A phenylalanine in a loop between helices is the centerpiece of this site on a Pseudomonas integrase, and both chains of the starting antibody Fv close around it. Every structure and affinity change here is a computed estimate that has not been tested in the lab.

Target: MATSDPLLKKTFRDDLKELVQLVRMDEKYAALVVDGFLPIDKSSSLYSFQRKVRIEELSKKYGIPLDGDTV

Starting Fv: VH: QVHLVQSGSELKKPGASVKVSCKASGYTFTELFIKWVRQAPGQGLEWMGWILAEVGEPAYAQGFTGRFVFSLDTSVDTAFLEISSLKTEDTGIYYCATAVVSDSYDSSGHYIILDVWGRGTLVTVSS VL: QSVLTQPPSASGTPGQSVNISCSGSSSNIGSNSVYWYQQLPGTAPKLLIYRNSKRASGVPDRFSGSKSDTSASLAISGLRSEDEADYYCATNDSSEGVNLFGGGTKLTVL

Backbone model:
Amino acid sequence: MATSDPLLKKTFRDDLKELVQLVRMDEKYAALVVDGFLPIDKSSSLYSFQRKVRIEELSKKYGIPLDGDTV
Amino acid sequence: QVHLVQSGSELKKPGASVKVSCKASGYTFTELFIKWVRQAPGQGLEWMGWILAEVGEPAYAQGFTGRFVFSLDTSVDTAFLEISSLKTEDTGIYYCATAVVSDSYDSSGHYIILDVWGRGTLVTVSS
Amino acid sequence: QSVLTQPPSASGTPGQSVNISCSGSSSNIGSNSVYWYQQLPGTAPKLLIYRNSKRASGVPDRFSGSKSDTSASLAISGLRSEDEADYYCATNDSSEGVNLFGGGTKLTVL
């Protein structure tokens, strides 16, 4: 990422903040489901899916492998 | 640090409507789910369903798919329960509740669940 | 239509131990973690136990939880008068995609 371009640096920082937040929320969601506080239904499944799609988009944009990915 | 503040008691006649509010603070509202729980006088807790604040689509337990509506106003971080065509058997305390994973960990490094309830809203339906 | 079954009442004297059972099925207790609420008179429910056996913050170690097969149990040792409350088990039901509460157990301390 070009560190001398203020717009690209700001965009990268915003995307990184979003990616970190999404991954943390994905882990917190999984904990709530496992502990029985959040059932798996259509609405919760949709939210989980949307989050995973966005995580994947950001990971591919910056070439960041996801947990469990290889190569 | 998450708080849920519910609106005050309501006294209604059969056939009227009521709207109970549940204002959240201390957490990003769109990251919460809000569940609604009914407790009739002298009775147990009954899960009515929930709403995910991010999606805004409610899910209702069996028996609550008719006169009961969950909604949100994200501009004021508030969830609502509306009950239409009130019946005397709707009398009870209505709780909103959520759970979040704490940013703190226990001594074994595991997540801590914070379970948060509003104080409840008494709805009395009496002719 | 899934149900978590608790005895409607339980009793003990100060210093005794008491167990409160919660019976379910493979789609709820058998497949999901169980949590327990205490509801003191006139108050909202308070989480006691989650993850089957983990005490919530500030809960004394005389409260303990366990689960075996499709049943769960809340044990209260060293019973005190302030333990007089209603107790509820709760969990997800995976087949219906819902939360379930048990019917509740009124504990009387004599």
């Amino acid at each position: 990422m070009a560190t001398s371009d203020p717009l690209l640096k700001k965009t990268f920082r915003d995307d990184l903040k979003e990616l970190v937040q999404l991954v943390r929320m994905d882990e917190k969601y999984a904990a709530l489901v496992v502990d029985g506080f959040l059932p798996i239904d259509k609405s919760s499944s949709l939210y989980s899916f949307q989050r995973k799609v966005r995580i994947e988009e950001l990971s591919k944009k910056y070439g960041i492998p996801l947990d469990g990915d290889t190569v | 640090q998450v708080h849920l503040v519910q609106s005050g008691s309501e006294l209604k006649k059969p056939g009227a409507s009521v709207k109970v509010s549940c204002k959240a603070s201390g957490y990003t509202f769109t990251e919460l789910f809000i569940k609604w729980v009914r407790q009739a006088p002298g009775q147990g807790l009954e899960w009515m369903g929930w709403i995910l604040a991010e999606v805004g689509e409610p899910a209702y337990a069996q028996g609550f798919t008719g006169r009961f509506v969950f909604s949100l106003d994200t501009s004021v971080d508030t969830a609502f329960l509306e009950i239409s065509s009130l019946k005397t058997e709707d009398t009870g305390i209505y709780y909103c509740a959520t759970a979040v994973v704490s940013d703190s960990y226990d001594s074994s490094g595991h997540y801590i669940i914070l379970d948060v309830w509003g104080r409840g809203t008494l709805v009395t339906v009496s002719s | 239509q899934s149900v978590l079954t608790q005895p409607p009442s339980a009793s003990g004297t100060p210093g005794q131990s008491v167990n409160i059972s919660c019976s379910g099925s493979s789609s709820n207790i058998g497949s999901n973690s169980v949590y327990w609420y205490q509801q003191l008179p006139g108050t909202a429910p308070k989480l006691l136990i989650y993850r089957n056996s983990k005490r919530a913050s500030g809960v004394p170690d005389r409260f303990s939880g366990s689960k075996s097969d499709t049943s769960a149990s809340l044990a209260i040792s060293g019973l005190r008068s302030e333990d007089e409350a209603d107790y509820y088990c709760a969990t997800n039901d995976s087949s219906e995609g819902v939360n379930l509460f048990g019917g509740g157990t009124k504990l009387t301390v004599l």

Numbering runs sequentially along each chain, rather than by an antibody scheme. The phenylalanine is target Phe37, with Asp35 and Leu38 nearby. The flanking helices present Arg24 and Lys28 on one side and Tyr47 on the other.

The first step, heavy-chain Trp50Tyr, is expected to enhance affinity. Tyrosine gives up contact with target Ser44 but still packs on Leu38, Pro39 and Asp41 and hydrogen-bonds to Asp41, so the smaller ring seems sufficient. Elsewhere, heavy-chain Tyr27 gains a hydrogen bond to target Lys28. This becomes the working design.

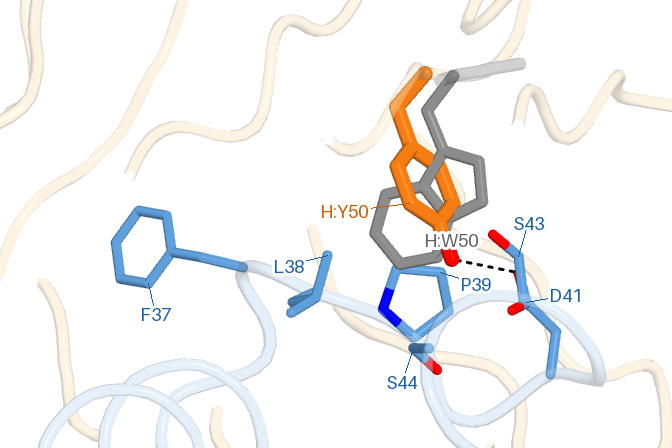
Heavy-chain Trp50Tyr near target Leu38, Pro39 and Asp41, with the old side chain gray, the new one orange and target residues blue. These views use one predicted model apiece and draw its polar contacts as dashes; only those that persist from model to model count as bonds in the text.

Light-chain Asn92Val is expected to reduce affinity. Valine still lies against target Gly36 and Pro39, but it has no amide to hydrogen-bond to the Leu38 backbone, which probably explains the loss. Heavy-chain Tyr111 also lets go of target Asp35. Asparagine stays.

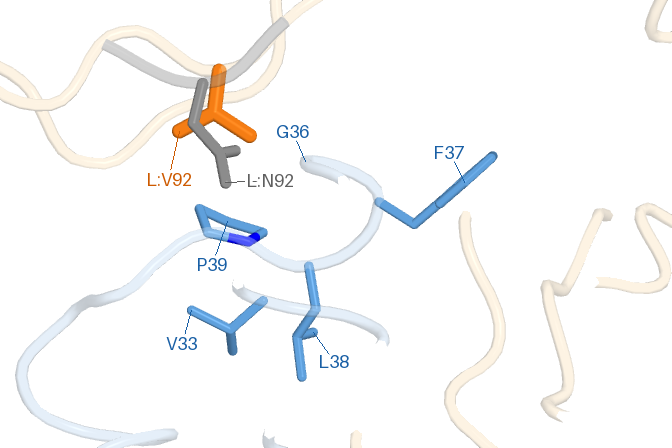
Light-chain Asn92Val beside target Gly36, Leu38 and Pro39.

Lower affinity is predicted for heavy-chain Asp103Glu + Tyr111Leu. Aspartate forms salt bridges with target Arg24 and Lys28, while the longer glutamate keeps only Arg24. Leucine makes no lasting contact where tyrosine packs on target Ala31 and Asp35 and hydrogen-bonds to the latter. Either mutation could be responsible, and neither is kept.

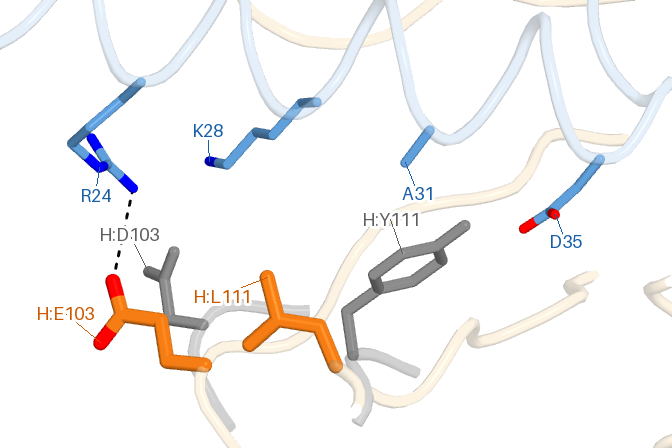
Heavy-chain Asp103Glu + Tyr111Leu with target Arg24, Lys28, Ala31 and Asp35.

Heavy-chain Leu52Tyr + Tyr111Leu is expected to reduce affinity and is dropped. The side chain at 52 trades target Tyr47 for Met25, and leucine at 111 again loses its hold. The shared mutation casts suspicion on Tyr111Leu, though it is never tested alone.

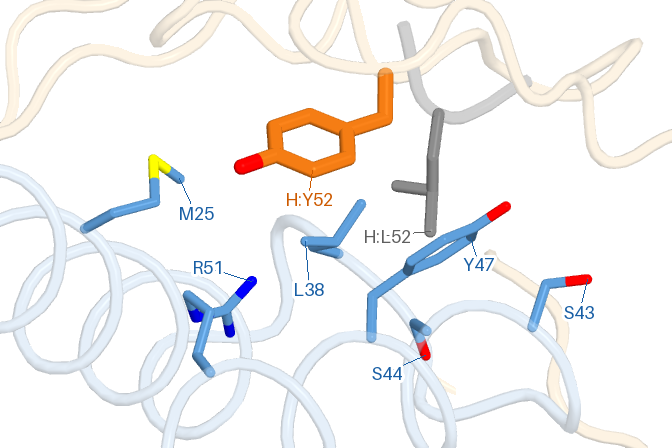
Heavy-chain Leu52Tyr among target Met25, Leu38 and Tyr47.

With light-chain Arg51Leu, the expected reduction in affinity is large. Arginine packs on target Asp35 and pairs with its charge, which leucine cannot do. The variant has no reliable modeled binding position, so its contacts cannot be read, and it is discarded.

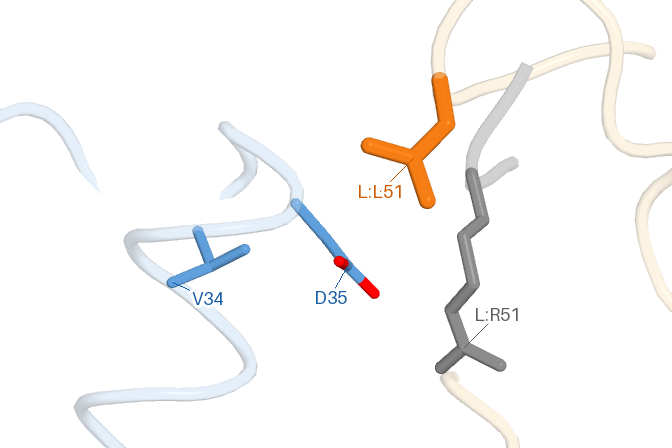
Light-chain Arg51Leu near target Val34 and Asp35.

Light-chain Arg51Ala is expected to reduce affinity too. Alanine only grazes target Asp35, and heavy-chain Asp103 loses its salt bridge to target Lys28. Both replacements remove the positive charge, suggesting that Asp35 needs a charged partner, although that does not explain why leucine fares worse. Arginine stays.

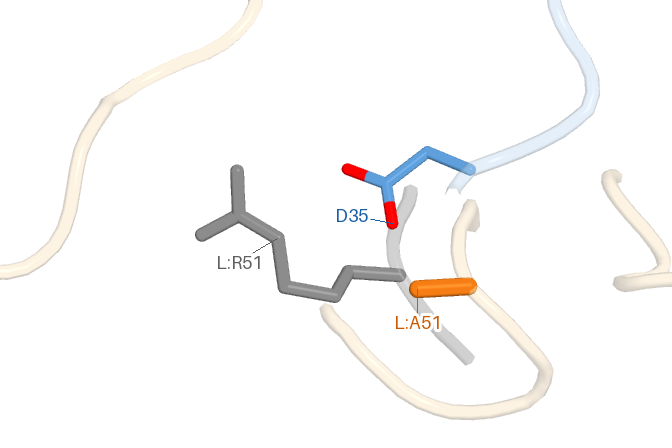
Light-chain Arg51Ala opposite target Asp35.

Heavy-chain Glu57Gln should leave affinity about the same. Glutamate rests against target Ser43, whereas glutamine hardly reaches it, and heavy-chain Leu52 slips off target Tyr47. The charge here seems to matter little, and the working design is unchanged.

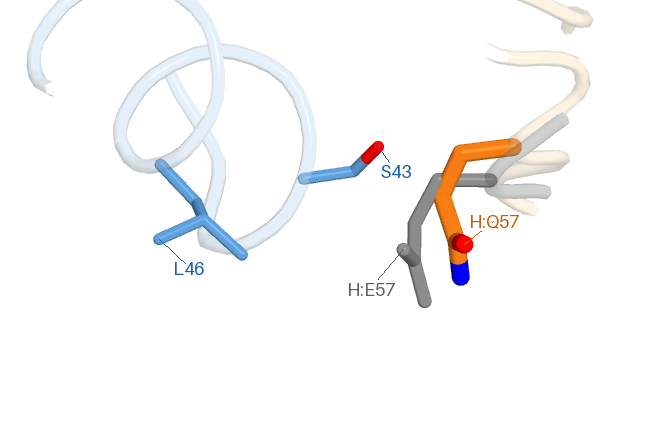
Heavy-chain Glu57Gln near target Ser43 and Leu46.

For heavy-chain Ile113Val, essentially no change in affinity is expected. Valine keeps the packing on target Phe37 and also meets Leu32. Either branched hydrophobic residue apparently serves, and isoleucine is retained.

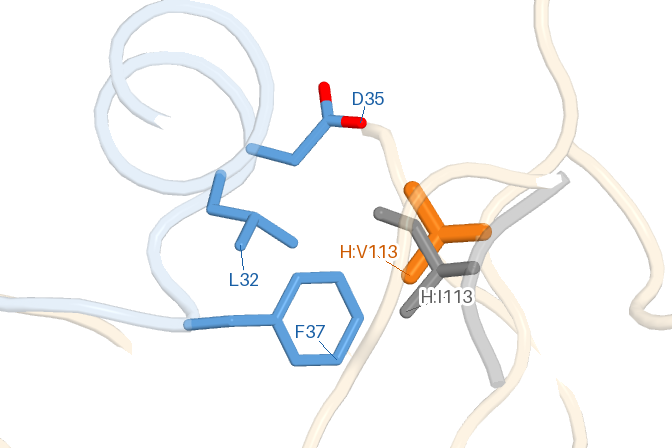
Heavy-chain Ile113Val with target Leu32, Asp35 and Phe37.

The step to heavy-chain Glu31Leu is expected to reduce affinity. Both residues pack on target Met25, so the contacts offer no clear reason. An acid may simply suit a helix that also carries Arg24 and Lys28. Glutamate stays.

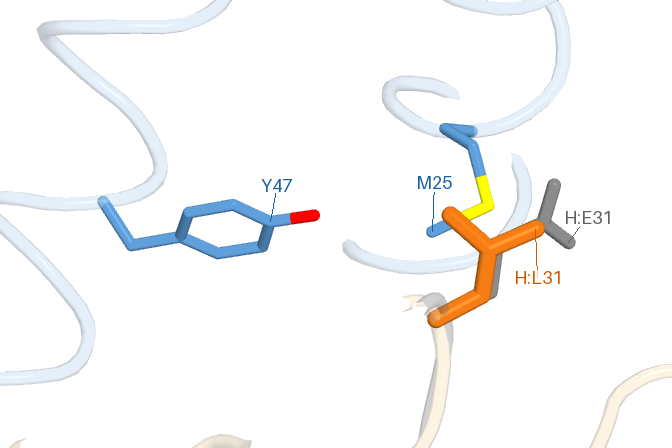
Heavy-chain Glu31Leu with target Met25 and Tyr47.

Heavy-chain Tyr50Phe + Tyr111Trp lowers the predicted affinity and is set aside. Phenylalanine preserves the packing at 50 but cannot hydrogen-bond to target Asp41. Tryptophan at 111 moves onto target Lys28, abandoning Ala31 and Asp35. Each mutation removes a hydroxyl that bonds to an aspartate, and their shares of the loss cannot be separated.

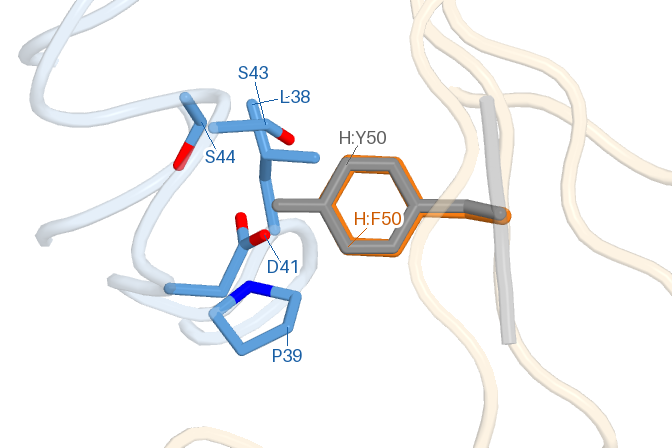
Heavy-chain Tyr50Phe against target Leu38, Pro39 and Asp41.

Affinity is expected to hold roughly steady with heavy-chain Tyr27Trp. The hydrogen bond to target Lys28 fades to a glancing contact, so that bond probably contributes little. The mutation is not carried forward.

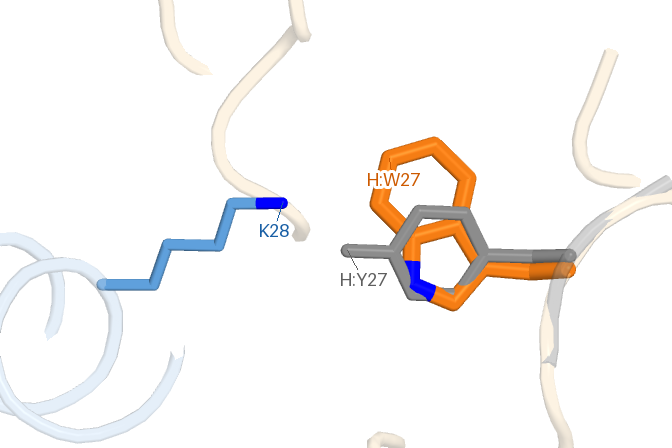
Heavy-chain Tyr27Trp beside target Lys28.

Heavy-chain Leu52Phe is expected to enhance affinity. Leucine packs only on target Tyr47, while phenylalanine also reaches Tyr29, Leu38 and Ser44, apparently filling a largely hydrophobic recess. The earlier tyrosine settles on Met25 instead, perhaps because its hydroxyl fits poorly here, but its companion mutation clouds the comparison. Phe52 joins the working design.

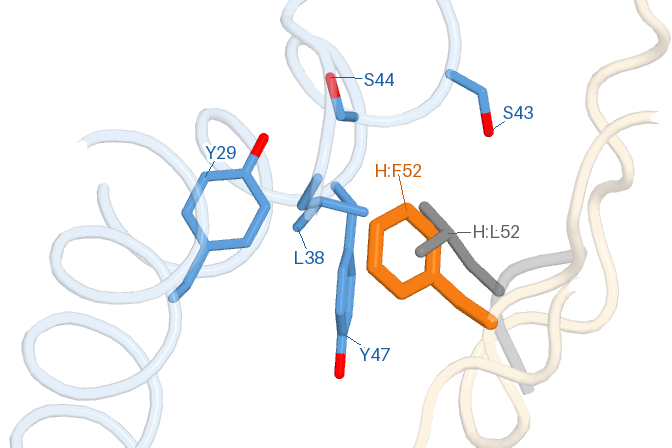
Heavy-chain Leu52Phe among target Tyr29, Leu38, Ser44 and Tyr47.

A gain in affinity is expected from heavy-chain Phe33Leu + Lys35Arg. Leucine keeps contact with target Leu38 and gives up Leu32. Where lysine makes no steady contact, arginine packs on target Phe37 and hydrogen-bonds to its backbone. Light-chain Ser33 and Asn92 also gain backbone hydrogen bonds to target Val34 and Gly36, though some contacts elsewhere lapse. The smaller leucine may make room for arginine, but neither mutation is isolated. Both enter the working design.

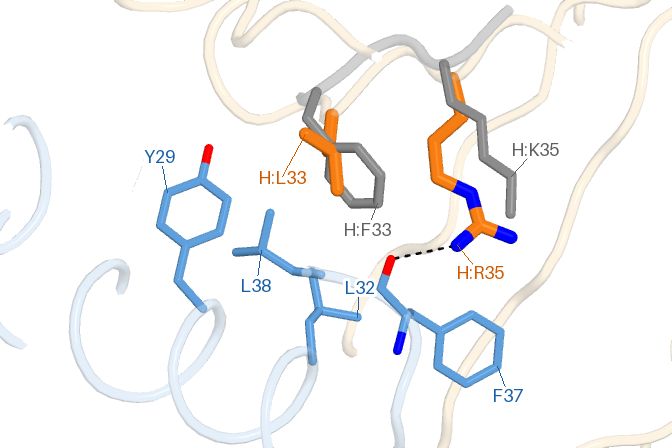
Heavy-chain Phe33Leu + Lys35Arg with target Leu32, Phe37 and Leu38.

Heavy-chain Glu31Asp is expected to reduce affinity. In the current working design, glutamate hydrogen-bonds to target Gln21 and forms a salt bridge with Arg24, while aspartate keeps only the packing on Met25. Heavy-chain Val101 and Tyr111 lose hydrogen bonds as well. Taken with the leucine result, this suggests that the position needs both charge and reach, so glutamate remains.

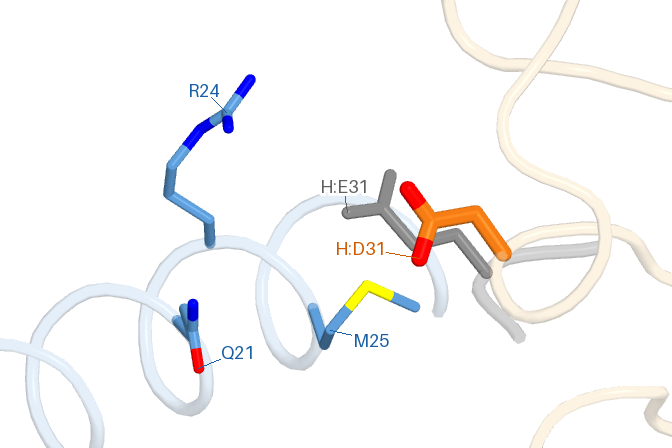
Heavy-chain Glu31Asp facing target Gln21, Arg24 and Met25.

Heavy-chain Leu32Ala + light-chain Thr91Phe is expected to reduce affinity sharply and is dropped. The original residues only brush target Tyr29 and Gly36, respectively, and the variant yields no dependable binding geometry. A cavity or a crowding ring could disturb the antibody's loops, but the contacts cannot settle the cause.

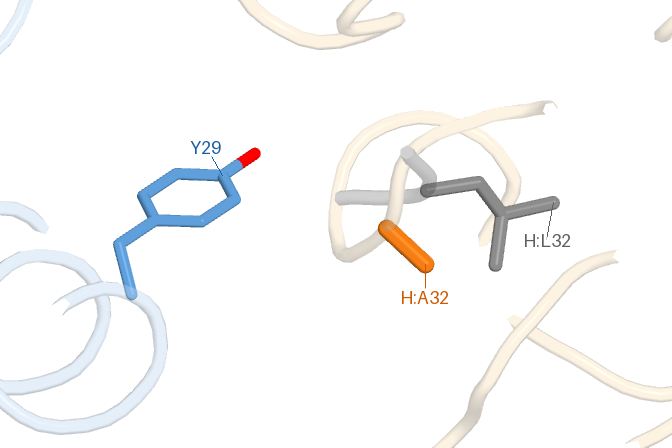
Heavy-chain Leu32Ala near target Tyr29, with the variant overlaid on the earlier design's pose.

Light-chain Val98Leu brings an expected reduction in affinity. Both side chains make only marginal contact with target Pro39. However, light-chain Ser33 and Asn92 lose their backbone hydrogen bonds to target Val34 and Gly36, and light-chain Asn99 switches from the Phe37 backbone to that of Gly36. The effect is probably indirect, and valine stays.

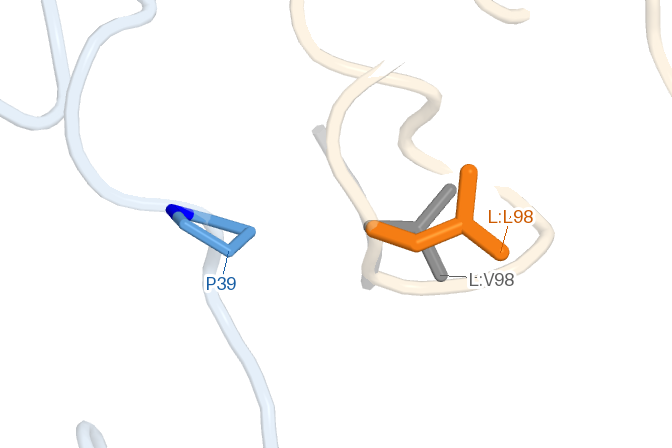
Light-chain Val98Leu beside target Pro39.

The best design overall carries heavy-chain Phe33Leu + Lys35Arg + Trp50Tyr + Leu52Phe, with the light chain unchanged. It is expected to enhance affinity greatly over the start, and its modeled interface is moderately confident.

Final Fv: VH: QVHLVQSGSELKKPGASVKVSCKASGYTFTELLIRWVRQAPGQGLEWMGYIFAEVGEPAYAQGFTGRFVFSLDTSVDTAFLEISSLKTEDTGIYYCATAVVSDSYDSSGHYIILDVWGRGTLVTVSS VL: QSVLTQPPSASGTPGQSVNISCSGSSSNIGSNSVYWYQQLPGTAPKLLIYRNSKRASGVPDRFSGSKSDTSASLAISGLRSEDEADYYCATNDSSEGVNLFGGGTKLTVL

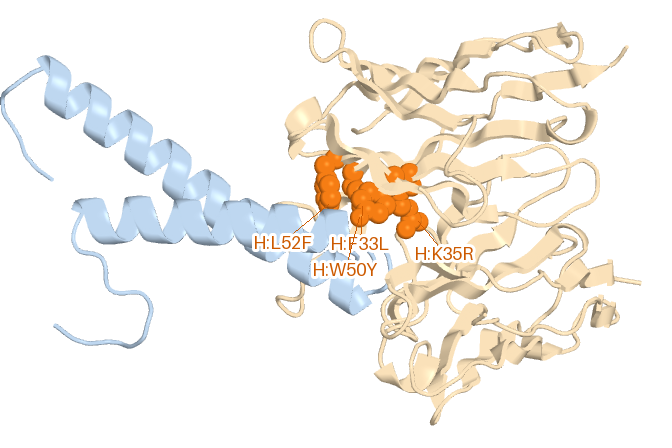
The final complex, with the target pale blue, the antibody pale orange and side chains that differ from the start as orange spheres.

The predictions favor a binder that surrounds target Phe37 with hydrophobic and aromatic side chains, here heavy-chain Ala99 and Ile113 (or valine) and light-chain Tyr35, Leu47 and Tyr50. The loop's backbone calls for polar partners, such as light-chain Asn92 and heavy-chain Arg35, the latter favored together with Leu33. The recess bounded by target Tyr29, Leu38 and Tyr47 suits phenylalanine at heavy-chain 52.

Around that core, the models favor arginine at light-chain 51 and tyrosine at heavy-chain 111 for target Asp35, and tyrosine at heavy-chain 50 for target Asp41. The basic helix is best met by acids of suitable length, glutamate at heavy-chain 31 and aspartate at 103. They disfavor replacing these polar partners with hydrophobic residues, and they warn against assuming that a position is free to change just because it hardly touches the target.